The target is a LysM domain-containing protein from Microbacteriaceae.

Target sequence: MAEAPAPELTGNPEVPAEPIPEGPAVDLGAIPGAQAAPEYDGAGNPISYTVIEGDSFFDIAQRFDLPMQQLLRMNPKVAGLGEDIYLRQVINLDWTKTG

Starting nanobody, numbered sequentially along the chain: QVQLVESGGGLVQAGGSLRLSCAASGRTDSIKFMGWFRQAQGKEREFVATIRWSGGRTYYTNSVKGRFTISRDDATNTVYLQMNSLKPEDTAIYYCAAIPPGSPAGVRQVGGYGYWGQGTQVTVSS

Predicted starting complex, target first:
Amino acid sequence: MAEAPAPELTGNPEVPAEPIPEGPAVDLGAIPGAQAAPEYDGAGNPISYTVIEGDSFFDIAQRFDLPMQQLLRMNPKVAGLGEDIYLRQVINLDWTKTG
Amino acid sequence: QVQLVESGGGLVQAGGSLRLSCAASGRTDSIKFMGWFRQAQGKEREFVATIRWSGGRTYYTNSVKGRFTISRDDATNTVYLQMNSLKPEDTAIYYCAAIPPGSPAGVRQVGGYGYWGQGTQVTVSS
């Protein structure tokens, strides 16, 4: 049974999405598009990621095992679906905060 | 203190299957991830697969996706690696490993794993 898509965050005002439980970031290790070292808290959880050349928001989400919608909610300054991230921008990875 | 004991390695023909087991004992409540690395002769240890202890989410290196399946049995604190469609390039010593809380490295990185088994040899003949 397909239901209404849970598309991206900004262009779809009614999203009867099946909720994917949000959860903490898990660092899967560097990949193309997300190669910088993140900041970690004392428990070893990644808490922020500073954008370097060649990164994309999508690859950051993939590296840290976060659904795009969750990462966008955690980073309200990021426009659209993440296409406008900037060099040295700090991406919040702490799911208990917004940044 | 967590002890990890692998079993199930051996010799198998290309295209065959093998199932590895890793039993965890001791303070298993301190495991965040448990998984498998492998080391072929003359090469560095590389990530194969890992499973998150809570929730059971799995992660694989690309070269084994679709062929290997990691799973766990909570009742016995055992993690399995089902290896199908084996290729000669899968030949390696396979190590079970676990991540304790507080590790600052990614789950695909050797440095994040604080507990290691002794390794079990898998040899795939052509």

Every structure here is computed, and every gain, loss or tie in binding is an estimate rather than a measurement.

In the binder's CDR3, Gly106 grazes target Asp27, Gly29 and Tyr40, while Arg108 rests against target Leu28. Is G106Y+R108S likely to harm binding?

Prediction: Yes, it is likely harmful, so the starting design remains the parent, the best design so far. The variant cannot be placed reliably on the target. Tyrosine may crowd a space that suits glycine, or serine may be too short to cover Leu28.

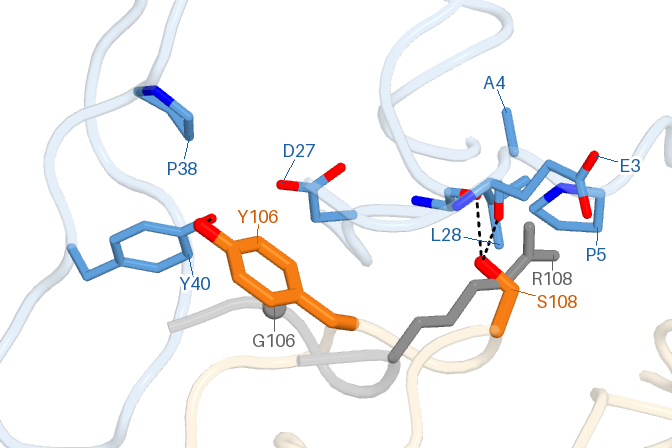
G106Y+R108S near target Asp27, Leu28 and Tyr40, with old side chains gray, new ones orange and target residues blue. Throughout, dashed lines are the polar contacts of just the one model drawn; the description keeps to bonds found in a majority of the models.

In CDR2, Arg52 brushes target Pro24, and Arg57 lies against target Asp65 in a salt bridge. Does R52L+R57F strengthen the binder's hold?

Prediction: No, binding gets weaker, and the parent stays. No dependable pose emerges. Phenylalanine cannot pair with aspartate's negative charge, which makes the salt bridge a plausible loss, although the two swaps are not separated.

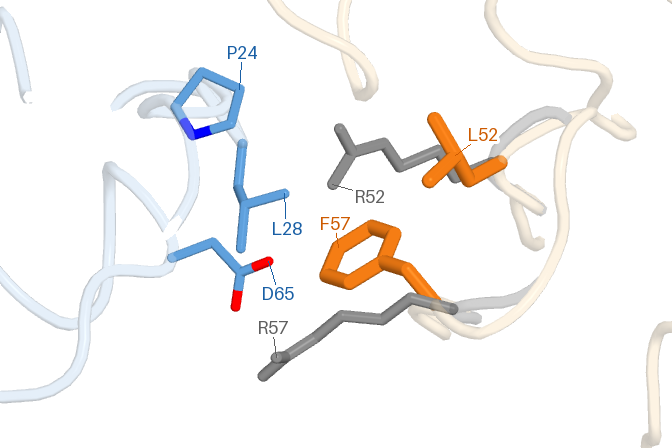
R52L+R57F laid onto the parent's pose, with target Pro24, Leu28 and Asp65.

CDR3's Gly102 forms a backbone-to-backbone hydrogen bond with target Ala43, and Arg108 leans on target Leu28. Does G102E+R108I make a better or a worse binder?

Prediction: Neither; it stays comparable, and the parent is kept. Glu102 gives up the hydrogen bond and only skims target Gly42, while hydrophobic Ile108 still covers Leu28. Binder Phe33 leaves target Val26, but Arg57 meets Val26 and hydrogen-bonds to the target's Pro24 backbone, and binder Gln109 reaches target Gly29. These gains and losses may cancel.

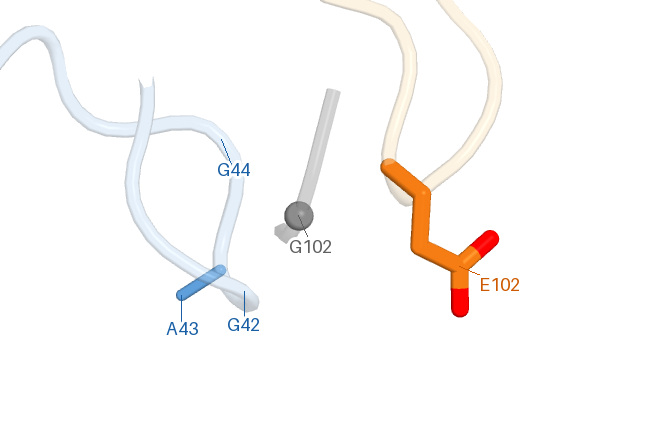
G102E beside target Gly42, Ala43 and Gly44.

The binder's Arg108 offers a long, flexible side chain to target Leu28. If we make R108F alone, do we lose affinity?

Prediction: Yes, affinity falls, and the swap is dropped. The modelled placement is uncertain, so contacts offer no explanation. Phenylalanine ordinarily pairs well with leucine, but a hydrophobic match alone seems insufficient in this parent.

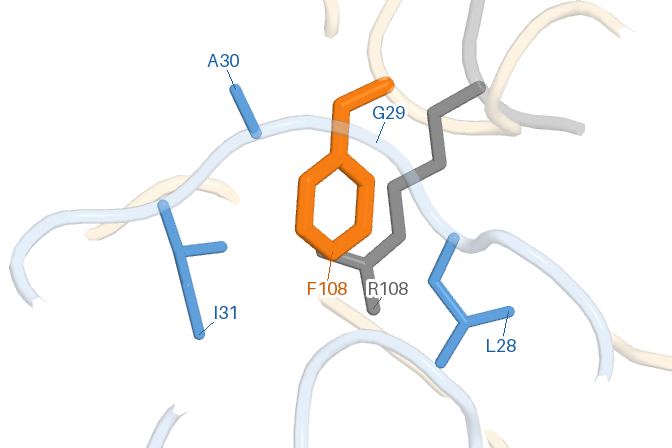
R108F with target Leu28, Gly29, Ala30 and Ile31.

Lys32, in CDR1, makes only glancing contact with target Ala43 and Asn45. True or false: the K32Y variant would outperform the parent.

Prediction: True, it would, and it becomes the new parent. Tyr32 settles against target Gly44 and Asn45 and hydrogen-bonds to Asn45, while binder Arg57 gains a hydrogen bond to the target's Pro24 backbone. A flat ring with a polar tip probably suits this loop, where glycine leaves the backbone exposed and asparagine offers a bonding partner.

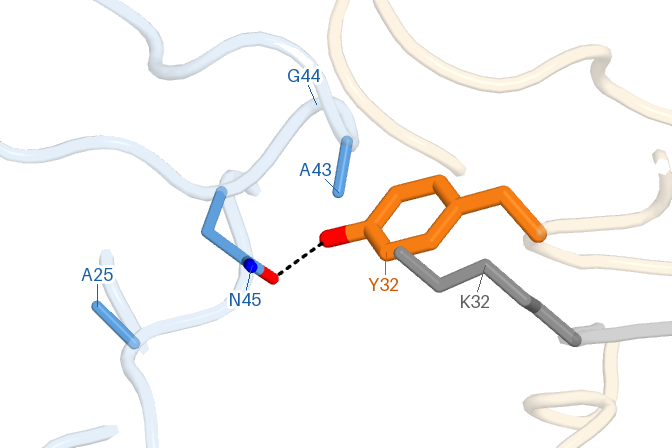
K32Y beside target Ala43, Gly44 and Asn45.

In this parent, the binder's Arg108 touches target Leu28 only lightly. Does binding survive R108W intact?

Prediction: No, it weakens greatly, and Arg108 stays. The variant finds no reliable pose. Tryptophan's double ring may be too bulky for this spot, so a light contact need not mean spare room.

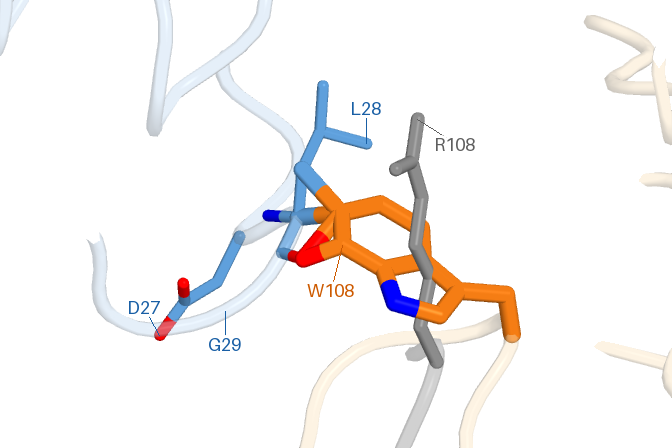
R108W near target Asp27, Leu28 and Gly29.

CDR3's Ala105 grazes target Tyr40. Nearby, Val107 sits against target Val26 and shares a backbone hydrogen bond with target Asp27. Is A105D+V107I likely to be harmful?

Prediction: Yes, likely very harmful, so the parent is unchanged. No trustworthy complex is modelled. One swap adds charge and the other enlarges a closely fitted side chain, and this pair alone cannot show which matters.

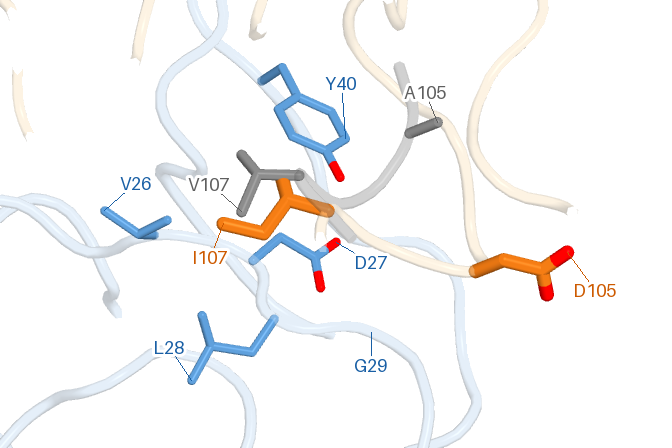
A105D+V107I with target Val26, Asp27, Leu28 and Tyr40.

CDR2's Tyr59 lies across target Val26, Leu28 and Asp65 and hydrogen-bonds to Asp65, while CDR3's Pro101 rests on target Ala43. Does Y59M+P101I tighten the binder's grip?

Prediction: No, binding gets much weaker, and both swaps are discarded. The pose is unresolved. Methionine lacks tyrosine's ring and hydroxyl, and isoleucine lacks proline's constraint on the backbone, so either swap could be responsible.

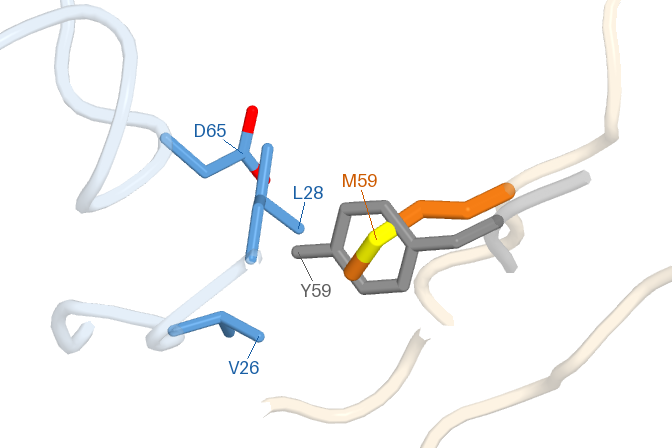
Y59M with target Val26, Leu28 and Asp65.

Ser103 and Pro104, neighbours in CDR3, each just skim target Tyr40 in this parent. Does S103P+P104N give a better or a worse binder?

Prediction: A far better binder, which takes over as parent. Pro103 sits against the Tyr40 side of the target loop, and Asn104 makes a backbone hydrogen bond to Tyr40 and another hydrogen bond to the target's Gly44 backbone. Binder Tyr32 adds contact with target Ala43 and binder Val107 with target Leu28, while Arg52 eases away from target Pro24. Shifting the proline plausibly reshapes CDR3 and positions asparagine's polar groups, but the credit belongs to the pair.

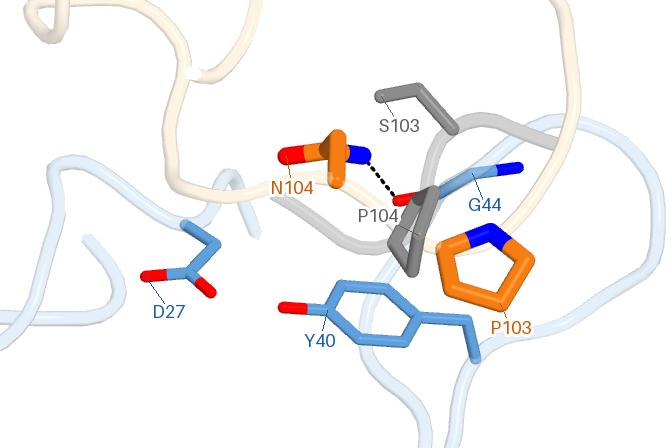
S103P+P104N with target Asp27, Tyr40 and Gly44.

The binder's Pro101 now lies against target Ala43, and its Pro103 against target Tyr40. If we make P101S+P103W, do we lose affinity?

Prediction: Yes, affinity falls sharply, and both prolines stay. Ser101 merely brushes target Gly42 and Ala43, and Trp103 merely brushes target Gly44. Binder Asn104 leans on Tyr40 but loses its hydrogen bonds to Tyr40 and Gly44. One or both prolines probably hold the loop in the shape those bonds require.

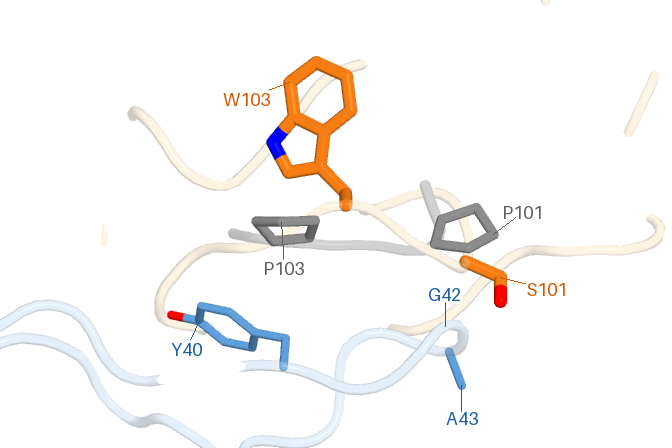
P101S+P103W near target Tyr40, Gly42 and Ala43.

The binder's Tyr32 covers target Ala43, Gly44 and Asn45, hydrogen-bonding to Asn45 and the Gly44 backbone. True or false: the Y32I variant would outperform the parent.

Prediction: False, it would badly underperform, so Tyr32 is retained. The variant has no well-defined placement. Isoleucine is hydrophobic but has neither a flat face nor a hydroxyl, which suggests that this target loop needs more than a greasy partner.

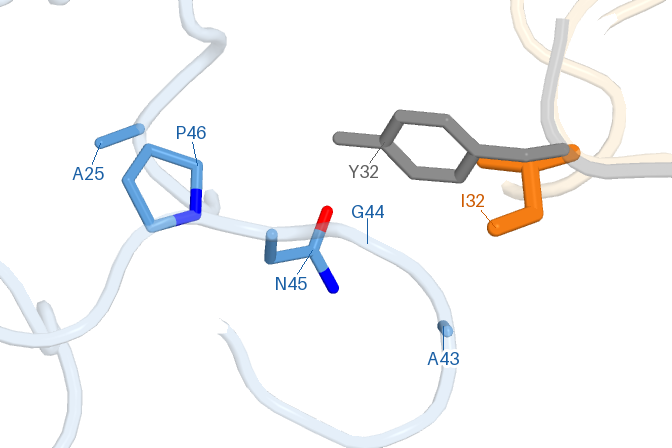
Y32I laid onto the parent's pose, with target Ala43, Gly44, Asn45 and Pro46.

Binder Tyr32 holds the target's Ala43 to Asn45 stretch, and binder Arg108 rests on target Leu28. Does binding come through Y32D+R108L intact?

Prediction: No, it weakens severely, and the parent stands. Leu108 keeps the Leu28 contact, but Asp32 makes no lasting contact with the target. CDR3 loosens too: Pro101 leaves target Ala43, and Gly102 and Asn104 lose hydrogen bonds to the backbones of target Gly42 and Gly44, respectively. The losses cluster around Tyr32's site, pointing to the short, charged aspartate, though a contribution from Leu108 cannot be excluded.

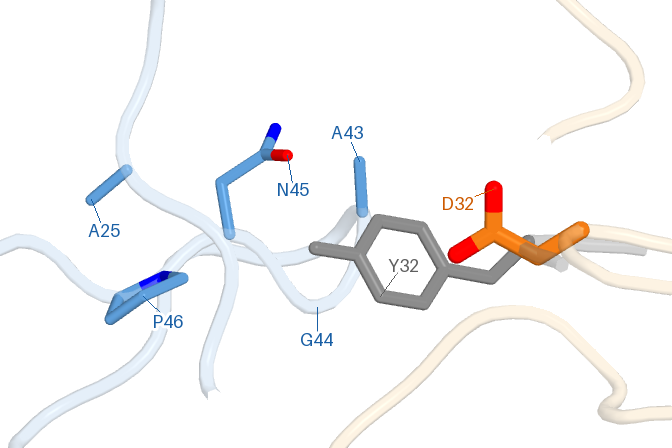
Y32D with target Ala43, Gly44, Asn45 and Pro46.

CDR2's Arg52 lightly touches target Pro24 and Val26. Is R52Y likely to hurt binding?

Prediction: No, it is likely neutral, and the parent keeps its place. Tyr52 has no persistent target contact, while binder Asn104 gains contact with target Tyr40. Position 52 seems peripheral, which makes R57F the likelier cause of the earlier R52L+R57F loss.

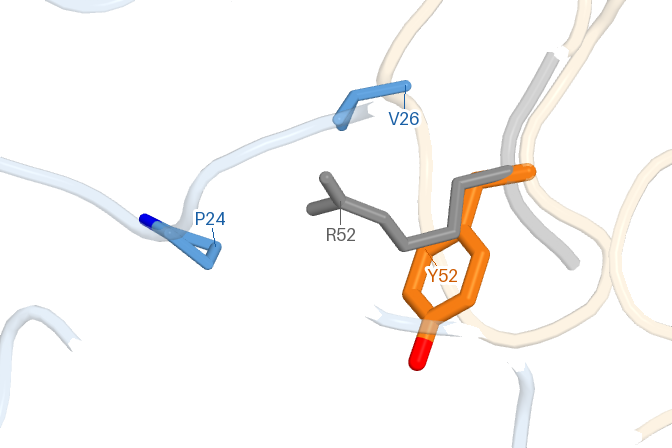
R52Y near target Pro24 and Val26.

Binder Tyr32 lies along target Ala43 to Asn45 with its hydrogen bonds in place, and binder Gly106 skims target Asp27, Leu28 and Gly29. Does Y32A+G106R strengthen the hold on the target?

Prediction: No, binding gets far weaker, and neither swap is kept. No convincing pose is found. Alanine removes the ring and hydroxyl, in line with the other losses of Tyr32. Arginine may also crowd position 106 despite the nearby negative Asp27, but its effect is not isolated.

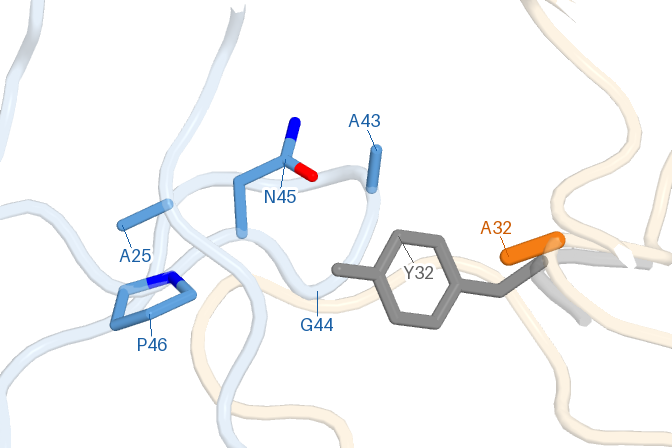
Y32A laid onto the parent's pose, with target Ala43, Gly44, Asn45 and Pro46.

In CDR3, Ala105 now grazes target Gly29, and Arg108 lies against target Leu28. Would A105D+R108Y turn this into a better or a worse binder?

Prediction: A better binder, and the new parent. Tyr108 keeps the Leu28 contact and adds a backbone-to-backbone hydrogen bond with it. Asp105 only brushes target Asp27, Gly29 and Ala30, and binder Asn104 gains contact with target Tyr40. The pair may seat the loop more snugly, but neither swap earns the credit alone. Phenylalanine and tryptophan at 108 fared poorly in earlier parents, so the hydroxyl, Asp105 or the reshaped CDR3 could make the difference.

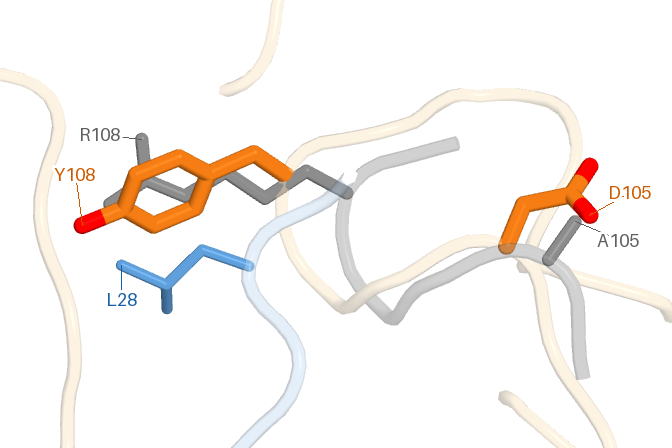
A105D+R108Y with target Leu28.

The binder's Val107 nestles against target Val26 and Leu28, its backbone hydrogen-bonded to that of target Asp27. If we make V107I, do we lose affinity?

Prediction: Yes, affinity falls steeply, and Val107 stays. The variant cannot be docked with confidence. Isoleucine is just one carbon larger, suggesting a tight fit in which extra bulk disturbs the backbone pairing. This swap may also explain the earlier A105D+V107I loss.

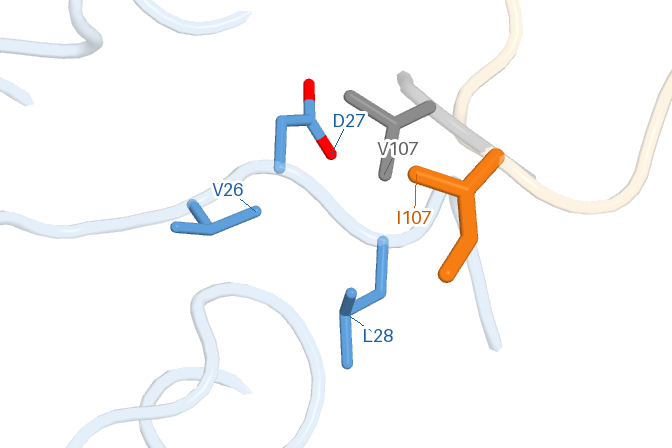
V107I with target Val26, Asp27 and Leu28.

The best design overall carries K32Y+S103P+P104N+A105D+R108Y. It is predicted to bind far better than the starting nanobody, with a confidently modelled interface.

Final sequence: QVQLVESGGGLVQAGGSLRLSCAASGRTDSIYFMGWFRQAQGKEREFVATIRWSGGRTYYTNSVKGRFTISRDDATNTVYLQMNSLKPEDTAIYYCAAIPPGPNDGVYQVGGYGYWGQGTQVTVSS

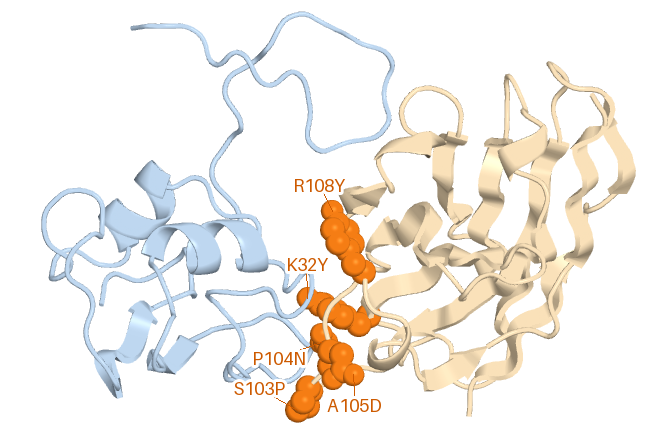
The whole final complex, with the target pale blue, the binder pale orange and side chains that differ from the start as orange spheres.

The predictions favor a binder that fits the target's loops closely and bonds to their exposed backbone. Along target Tyr40 to Asn45, they favor the ring and hydroxyl of binder Tyr32, rigid prolines at 101 and 103, and a small polar asparagine at 104, with Gly102 adding backbone hydrogen bonds. Along target Val26 to Leu28, they favor compact, hydrophobic Val107 and, together with Asp105, Tyr108, while binder Phe33 also covers Val26. At target Asp65, they favor keeping the positive charge of Arg57 and the hydrogen-bonding ring of Tyr59, though these were only replaced in paired swaps.

The predictions disfavor replacing Tyr32 with a small or aliphatic residue, enlarging Val107 even slightly, or removing the CDR3 prolines. Bulk at 106 is suspect, aromatic rings at 108 are not reliably helpful, and position 52 shows tolerance but no gain.